# Editing a minibinder against a bacterial tRNA methyltransferase

The target was a bacterial tRNA (cytidine(34)-2'-O)-methyltransferase.

Target sequence: MHLVLFQPEIPQNVGTLMRFAACMGIPLDVIEPCGFLFTDKHLKRAGMDYIELAATNRFSSWKIFCEERKENRRVAVTSSASQNYIDFSFRPSDLLIMGQESTGFPSAILEDCHETVAIPMVSGRRSLNLAIAAAIVTTEALRQTGQLPEVSNGG

Starting binder: MVSFTEEEIKRMDFRELMDAAEEILDSFEARGLDEESAEELERYYNSFYARLMEIRRGGPLSEEDEERVGRVFARFQEMVERV

The predicted pose of the binder on its target:
């Protein structure tokens, strides 16, 4: 299972998800360009450190990402999907792809994904914070595939 | 020597924007980067990125144009990493 961020715009969301991915024991892939440059200023503001950044896989384009991950199924999380994420059958090697905070995915990117899933929300709501949405779908995918971390103290 | 104002950038179409970004990148690459020039490059990045988002709101880019965006904008990140 990989968590994938498509051109994320807000440094704080990326920093939160770097830590989430580390805690869950899964790779984080970031597809550039982001809405910010990875500089000392942004790393400090977002709570990122250089060790966490070095552990994150960065791809300079969607094309390069797809070529390097060609063996994996691309599953986009988008509010435009008709398929509820709870009813979707995730695979252990799925790429769970999150869209940009402001606009989600360009249509060409969605068309190049193998599957799309949505988080159901009450009527009149449009979106969740990126880090919250990613954590919700990723945790369910890890539960279905038996990849959740073990609790070290049985009780 | 190459420079653009924010007002000039705000009026660029996609082709002009990518050409201008490449000219800026070529200029900074030729003169080298230090901490001060990296801050200037970041200000250009932010202006070009903001204009790109406005252009995207006007309609989808072609696959070829999206690939160009990826190549051009990756150069900004590569340059700041050299500092």
């Amino acid at each position: 299972m990989h968590l994938v961020l498509f051109q994320p715009e807000i440094p704080q969301n990326v920093g939160t998800l770097m830590r989430f991915a580390a805690c869950m024991g899964i790779p984080l892939d970031v597809i550039e360009p982001c809405g910010f440059l990875f500089t000392d200023k942004h790393l400090k503001r977002a709570g990122m450190d250089y060790i966490e950044l070095a552990a994150t896989n960065r791809f300079s384009s969607w094309k390069i990402f797809c070529e390097e991950r060609k063996e994996n199924r691309r599953v986009a999380v988008t509010s435009s999907a008709s398929q509820n994420y709870i009813d979707f059958s995730f695979r252990p090697s799925d790429l769970l792809i999150m869209g940009q905070e402001s606009t989600g995915f360009p249509s060409a990117i969605l068309e190049d994904c193998h599957e799309t899933v949505a988080i159901p929300m009450v009527s009149g709501r449009r979106s969740l914070n990126l880090a919250i949405a990613a954590a919700i779908v990723t945790t369910e995918a890890l539960r279905q595939t038996g990849q959740l971390p073990e609790v070290s103290n049985g009780g | 020597m190459v420079s653009f104002t924010e007002e000039e950038i705000k009026r660029m179409d996609f082709r002009e924007l990518m050409d201008a970004a490449e000219e800026i990148l070529d200029s900074f690459e030729a003169r080298g980067l230090d901490e001060e020039s990296a801050e200037e490059l970041e200000r250009y990045y932010n202006s070009f990125y903001a204009r790109l988002m406005e252009i995207r709101r006007g309609g989808p880019l072609s696959e070829e144009d999206e690939e160009r965006v990826g190549r051009v904008f990756a150069r900004f990140q590569e340059m700041v990493e050299r500092v």

All structures and outcomes here were computed, so the effect of each edit is a prediction and not a measurement.

## Step 1: E42→K, Y45→F and E81→D

The binder received E42→K, Y45→F and E81→D together, and predicted binding was impaired. On its third helix, K42 lay against target L37 as E42 had; on its fourth, D81 kept the salt bridge to target R58. F45 still rested on target F36 and L37 but, lacking a hydroxyl, lost the hydrogen bond to the backbone of target C34. That loss is a plausible cause, though the edits were not separated. The starting design remained the incumbent.

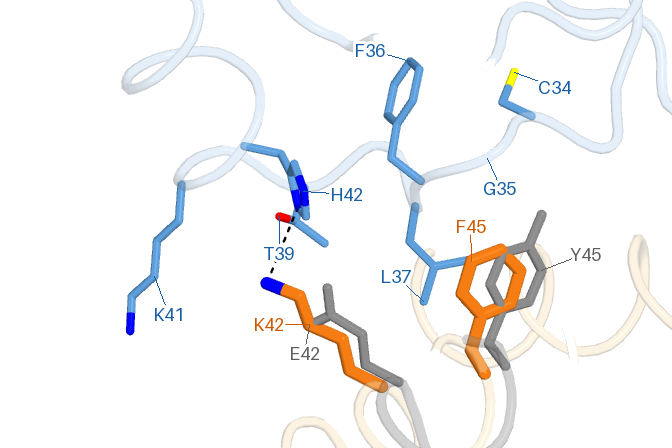
Y45→F and E42→K near target C34, F36 and L37, with old side chains gray, new ones orange and target residues blue. Throughout, dashed lines are the polar contacts of just the one model drawn; the text goes by what most predictions agree on, which may be fewer bonds.

## Step 2: Y49→S, M53→K and Q77→V

Combining Y49→S, M53→K and Q77→V appeared detrimental to predicted binding. Binder Y49 had hydrogen-bonded to target E9 and covered C34 and G35, which the small serine only brushed. Valine gave up binder Q77's packing against target L37 and F38 and its hydrogen bond to the F38 backbone. Binder K53 gained a salt bridge to target E9, but the losses presumably outweighed it. All three edits were dropped.

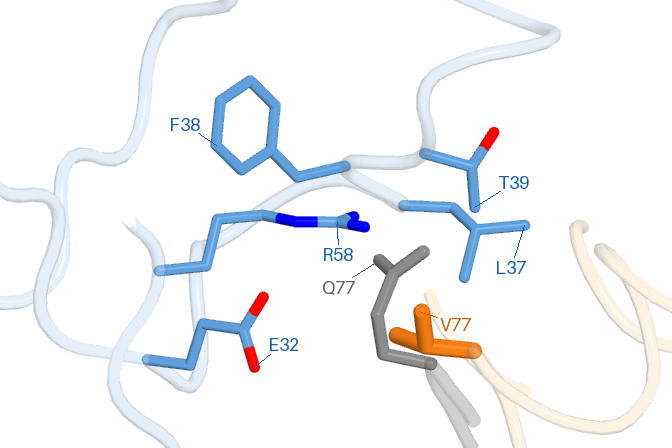
Q77→V beside target L37, F38, T39 and R58.

## Step 3: Y49→W

Y49→W alone was predicted to be indistinguishable from the incumbent. The indole spread across target E9, P33, C34 and G35 but lost the tyrosine's hydrogen bond to E9. Broader packing may have just paid for the missing polar contact, and the incumbent stayed.

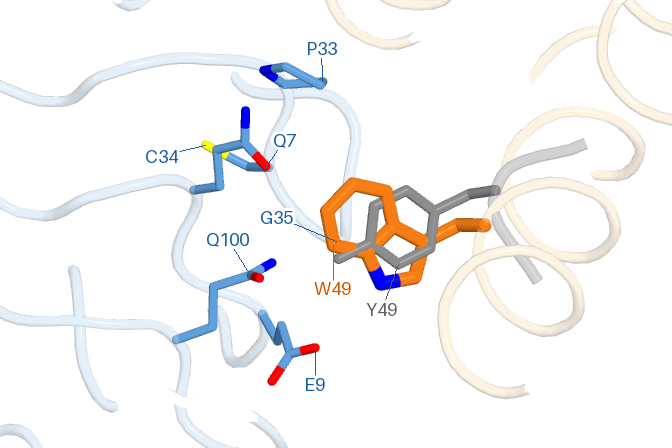
Y49→W against target E9, P33, C34 and G35.

## Step 4: Y45→I

The Y45→I variant was predicted to bind far less strongly than the incumbent. It could not be placed reliably on the target, so its contacts are unknown. A short, branched isoleucine probably could not replace the ring lying on target F36 and L37, and, like phenylalanine, it had no hydroxyl for the C34 backbone. Tyrosine stayed.

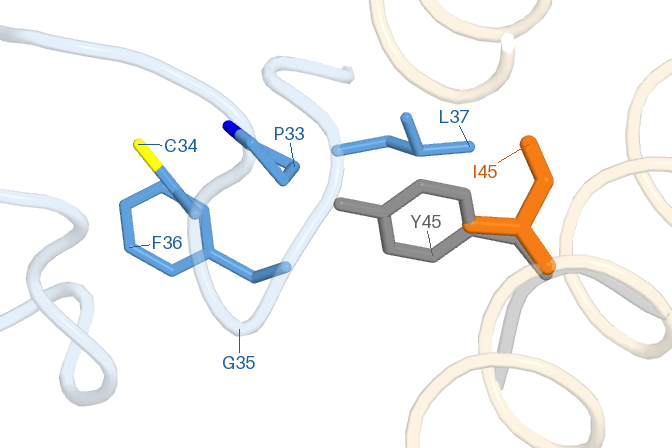
Y45→I laid onto the earlier design's pose, near target C34, F36 and L37.

## Step 5: Y49→W, M53→Q and R56→Q

After Y49→W, M53→Q and R56→Q, the modelled binder held the target far more tightly. Binder W49 covered target E9, P33, C34 and G35 as in step 3, but now also hydrogen-bonded to the backbone of P33 and C34. One helical turn along, Q53 hydrogen-bonded to target Q100, which methionine had only grazed. Binder Q56 lost the arginine's hydrogen bond to target Q7, while binder V80 settled against target T39.

Since tryptophan alone had been neutral, the gain needed at least one of the glutamines, perhaps because they let the indole seat differently. This variant became the incumbent, carrying all three edits forward.

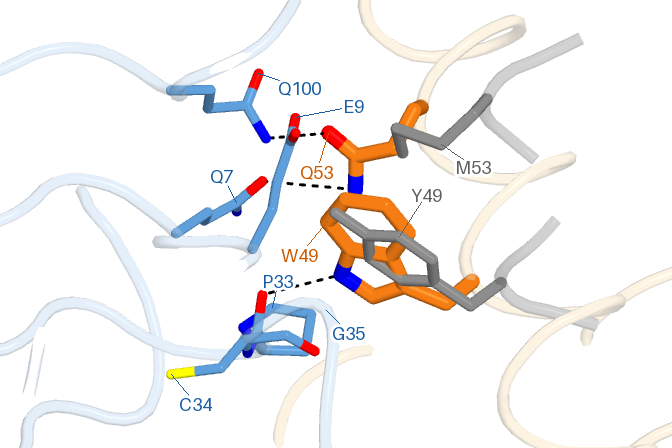
Y49→W and M53→Q near target E9, P33, C34 and Q100.

## Step 6: N46→L

With N46→L applied, predicted binding went up. The asparagine, on the binder's third helix, had skimmed target G35; leucine made similarly light contact with G35 and F36. So small a change hardly explains the gain, although leucine favors a helix more than asparagine does and may suit this nonpolar stretch. L46 joined the incumbent.

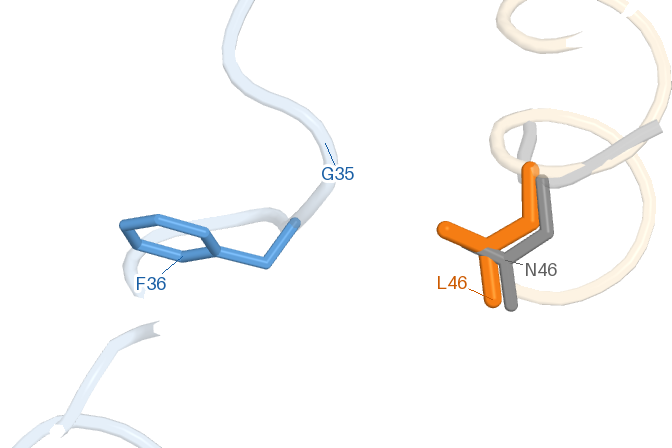
N46→L beside target G35 and F36.

## Step 7: Q53→E

The next edit, Q53→E, brought a large predicted impairment. In the incumbent, binder Q53 hydrogen-bonded to target Q7 and Q100. Glutamate bonded to Q100 and T103 instead, and put a negative charge close to target E9. Contacts shifted farther away too, with binder Q77 leaving target L37. As the two side chains are nearly the same shape, repulsion from E9 is the likeliest explanation. Glutamine stayed.

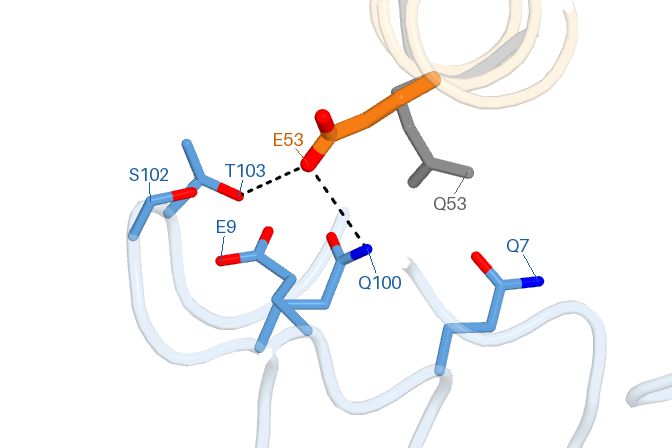
Q53→E among target Q7, E9, Q100 and T103.

## Step 8: V80→I

V80→I appeared inconsequential for predicted binding. Both side chains, on the binder's fourth helix, sat against target L37 and T39, and the extra carbon found no new partner. Valine was retained.

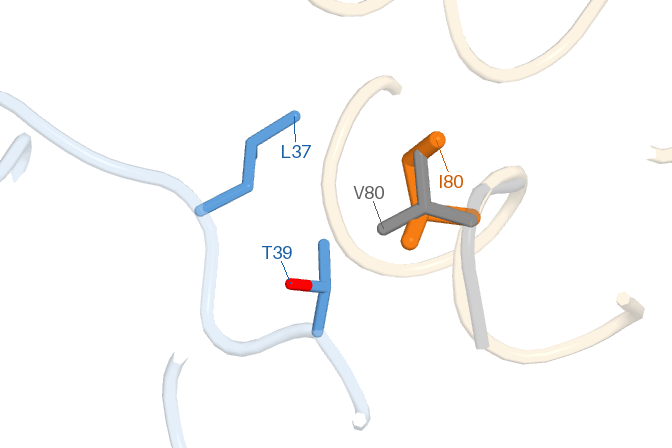
V80→I against target L37 and T39.

## Step 9: Q77→Y

Q77→Y was predicted to give a looser complex than the incumbent. The tyrosine lay against target E32 and L37 and hydrogen-bonded to the C34 backbone, abandoning the glutamine's packing and backbone hydrogen bond at F38. Binder E81 also ended up near the like charge of target D40. Valine in step 2 had produced the same two changes, suggesting that glutamine's hold on F38 helps position this helix. The edit was discarded.

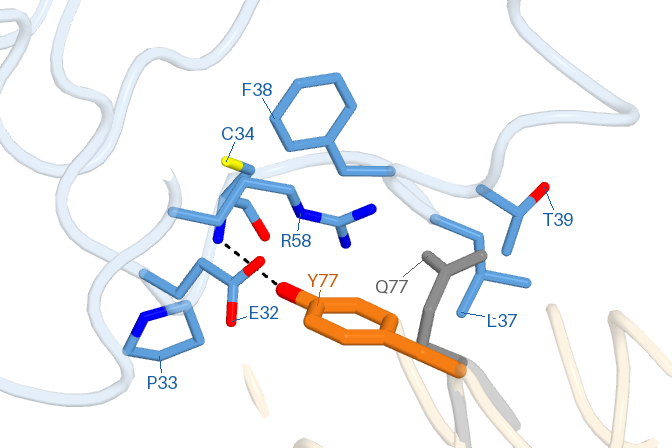
Q77→Y near target E32, C34, L37 and F38.

## Step 10: R57→H

The R57→H variant seemed, in the prediction, to bind more strongly than the incumbent. On the binder's third helix, histidine preserved the arginine's hydrogen bonds to target Q100 and T103 and its packing with T103 and P106. It traded a hydrogen bond to the backbone of target F105 for packing against that residue. Meanwhile binder Q56 gained a hydrogen bond to target Q7, and binder P60 left target A108. A compact polar ring may fit this loop better than a long, flexible chain. H57 was carried forward.

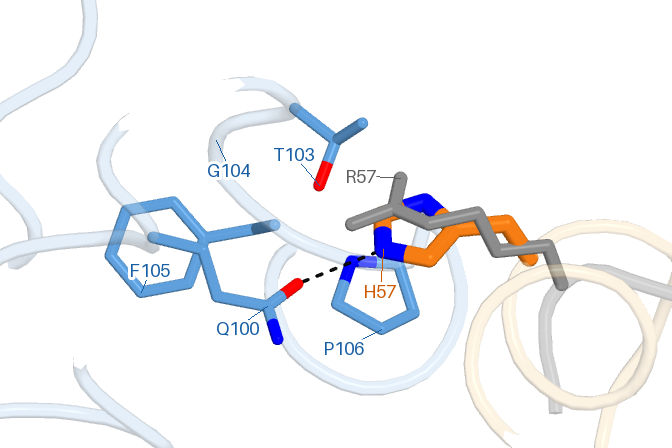
R57→H against target Q100, T103, F105 and P106.

## Step 11: E63→D

After E63→D, the modelled binder held on about as tightly as the incumbent. Aspartate, on the binder's fourth helix, kept the contact with target K63 and added a salt bridge to it. Such pairs often contribute little when water competes for them, which may apply here. The edit was not kept.

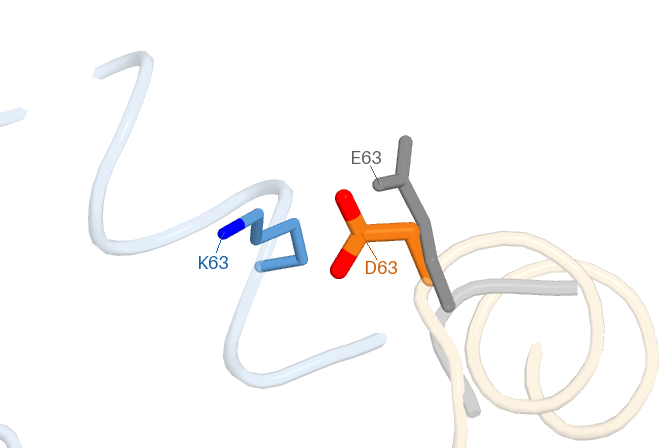
E63→D beside target K63.

## Step 12: E39→D

With E39→D, predicted binding stayed flat. The glutamate, on the binder's third helix, had no steady partner on the target, and aspartate only grazed target K41. The salt bridge from binder E81 to target R58 disappeared without evident cost, hinting that it was dispensable. The incumbent stood.

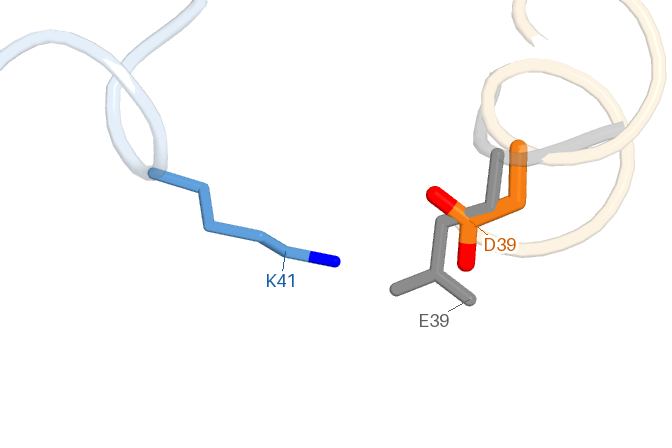
E39→D near target K41.

## Step 13: D13→N

Changing D13→N had no net effect on predicted binding. Neither side chain, in this binder loop, made lasting contact with the target, so removing the charge presumably mattered little. Aspartate stayed.

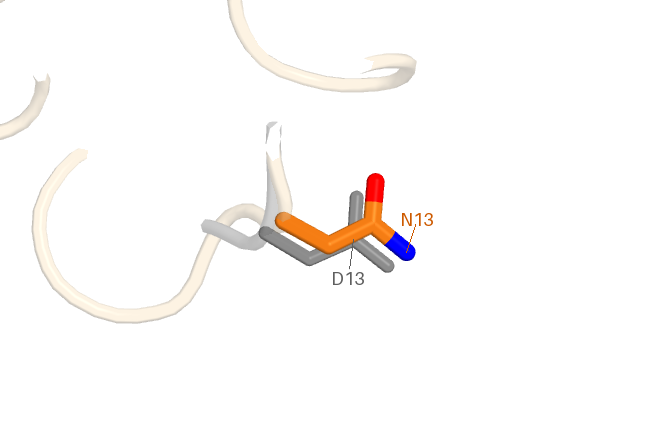
D13→N, with no target residue close enough to be drawn.

## Step 14: F14→L

F14→L appeared neutral for predicted binding. This position on the binder's second helix was off the interface with either residue. Elsewhere, binder E66 gained a hydrogen bond to the backbone of target W62 and binder V69 lost contact with target P33, to no net effect. The edit was dropped.

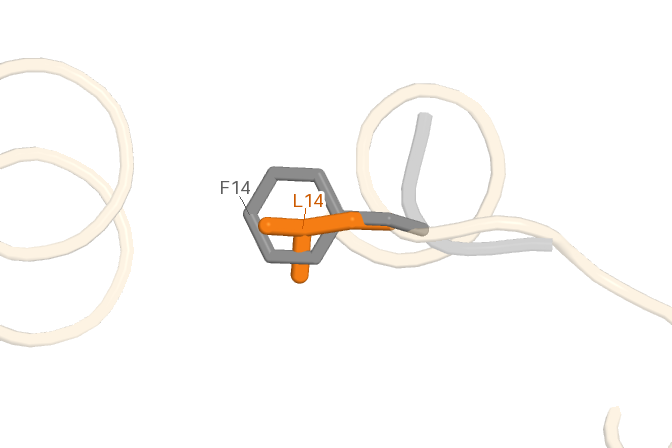
F14→L, with no target residue near enough to show.

## Step 15: G70→A

G70→A was predicted to be on a par with the incumbent. The new methyl on the binder's fourth helix rested on target S60, which glycine had scarcely reached, and binder E67 formed a salt bridge with target K63. These additions were apparently too minor to matter, and glycine stayed.

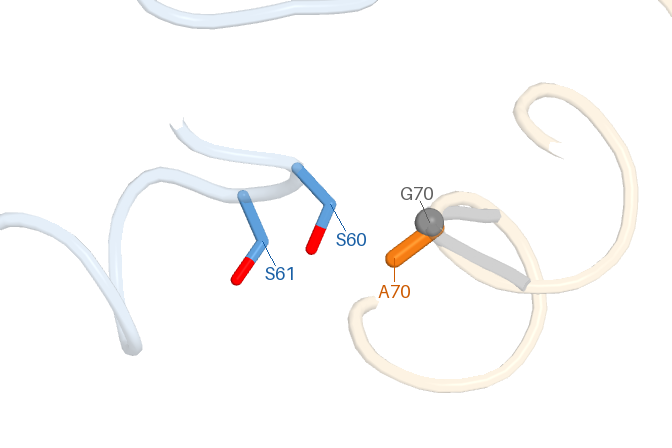
G70→A beside target S60 and S61.

## Step 16: S47→T

The S47→T variant was predicted to bind about as strongly as the incumbent. Although it sat on the binder's third helix, neither serine nor threonine engaged the target. The edit was not adopted.

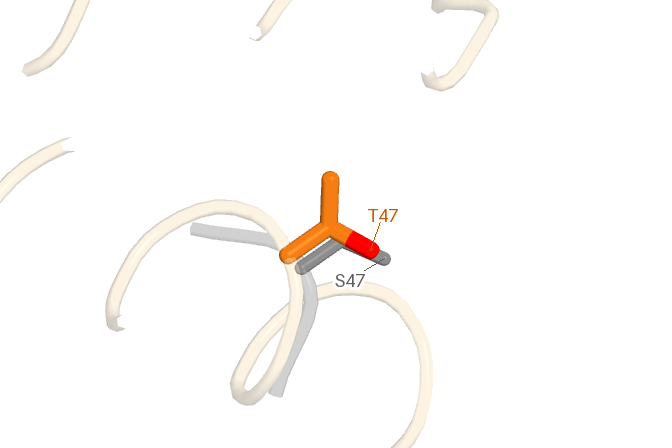
S47→T, with no target residue close enough to appear.

## The final design

The best design came from step 10 and carried N46→L, Y49→W, M53→Q, R56→Q and R57→H. Its interface was confidently modelled, and it was predicted to bind far better than the start.

Final binder: MVSFTEEEIKRMDFRELMDAAEEILDSFEARGLDEESAEELERYYLSFWARLQEIQHGGPLSEEDEERVGRVFARFQEMVERV

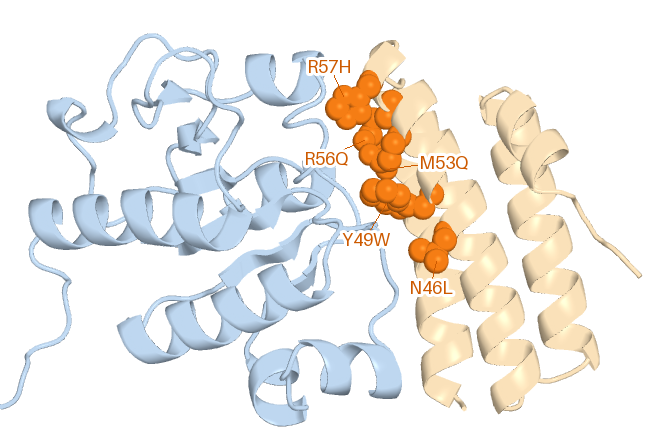
The final complex, with the target pale blue, the binder pale orange and the side chains that differ from the start as orange spheres.

## What this target wants

The predictions favored a binder whose third and fourth helices gripped the target loop from P33 to T39, combining packing with hydrogen bonds to its backbone. That meant tyrosine at binder position 45, glutamine at 77, and leucine over asparagine at 46. Tryptophan at 49 was favored only in company with glutamines at 53 and 56. Those glutamines, together with histidine at 57, offered largely uncharged hydrogen-bonding groups to target Q7, Q100 and T103. Binder E42, V69, F73 and V80 supplied supporting packing, with valine sufficient at 80.

The predictions argued most strongly against replacing the tyrosine at 45 with a short aliphatic side chain and against an acid at 53, beside target E9. They also disfavored giving up the bond from binder Q77 to the target F38 backbone. Added salt bridges to target K63 and conservative edits away from the interface brought no predicted gain.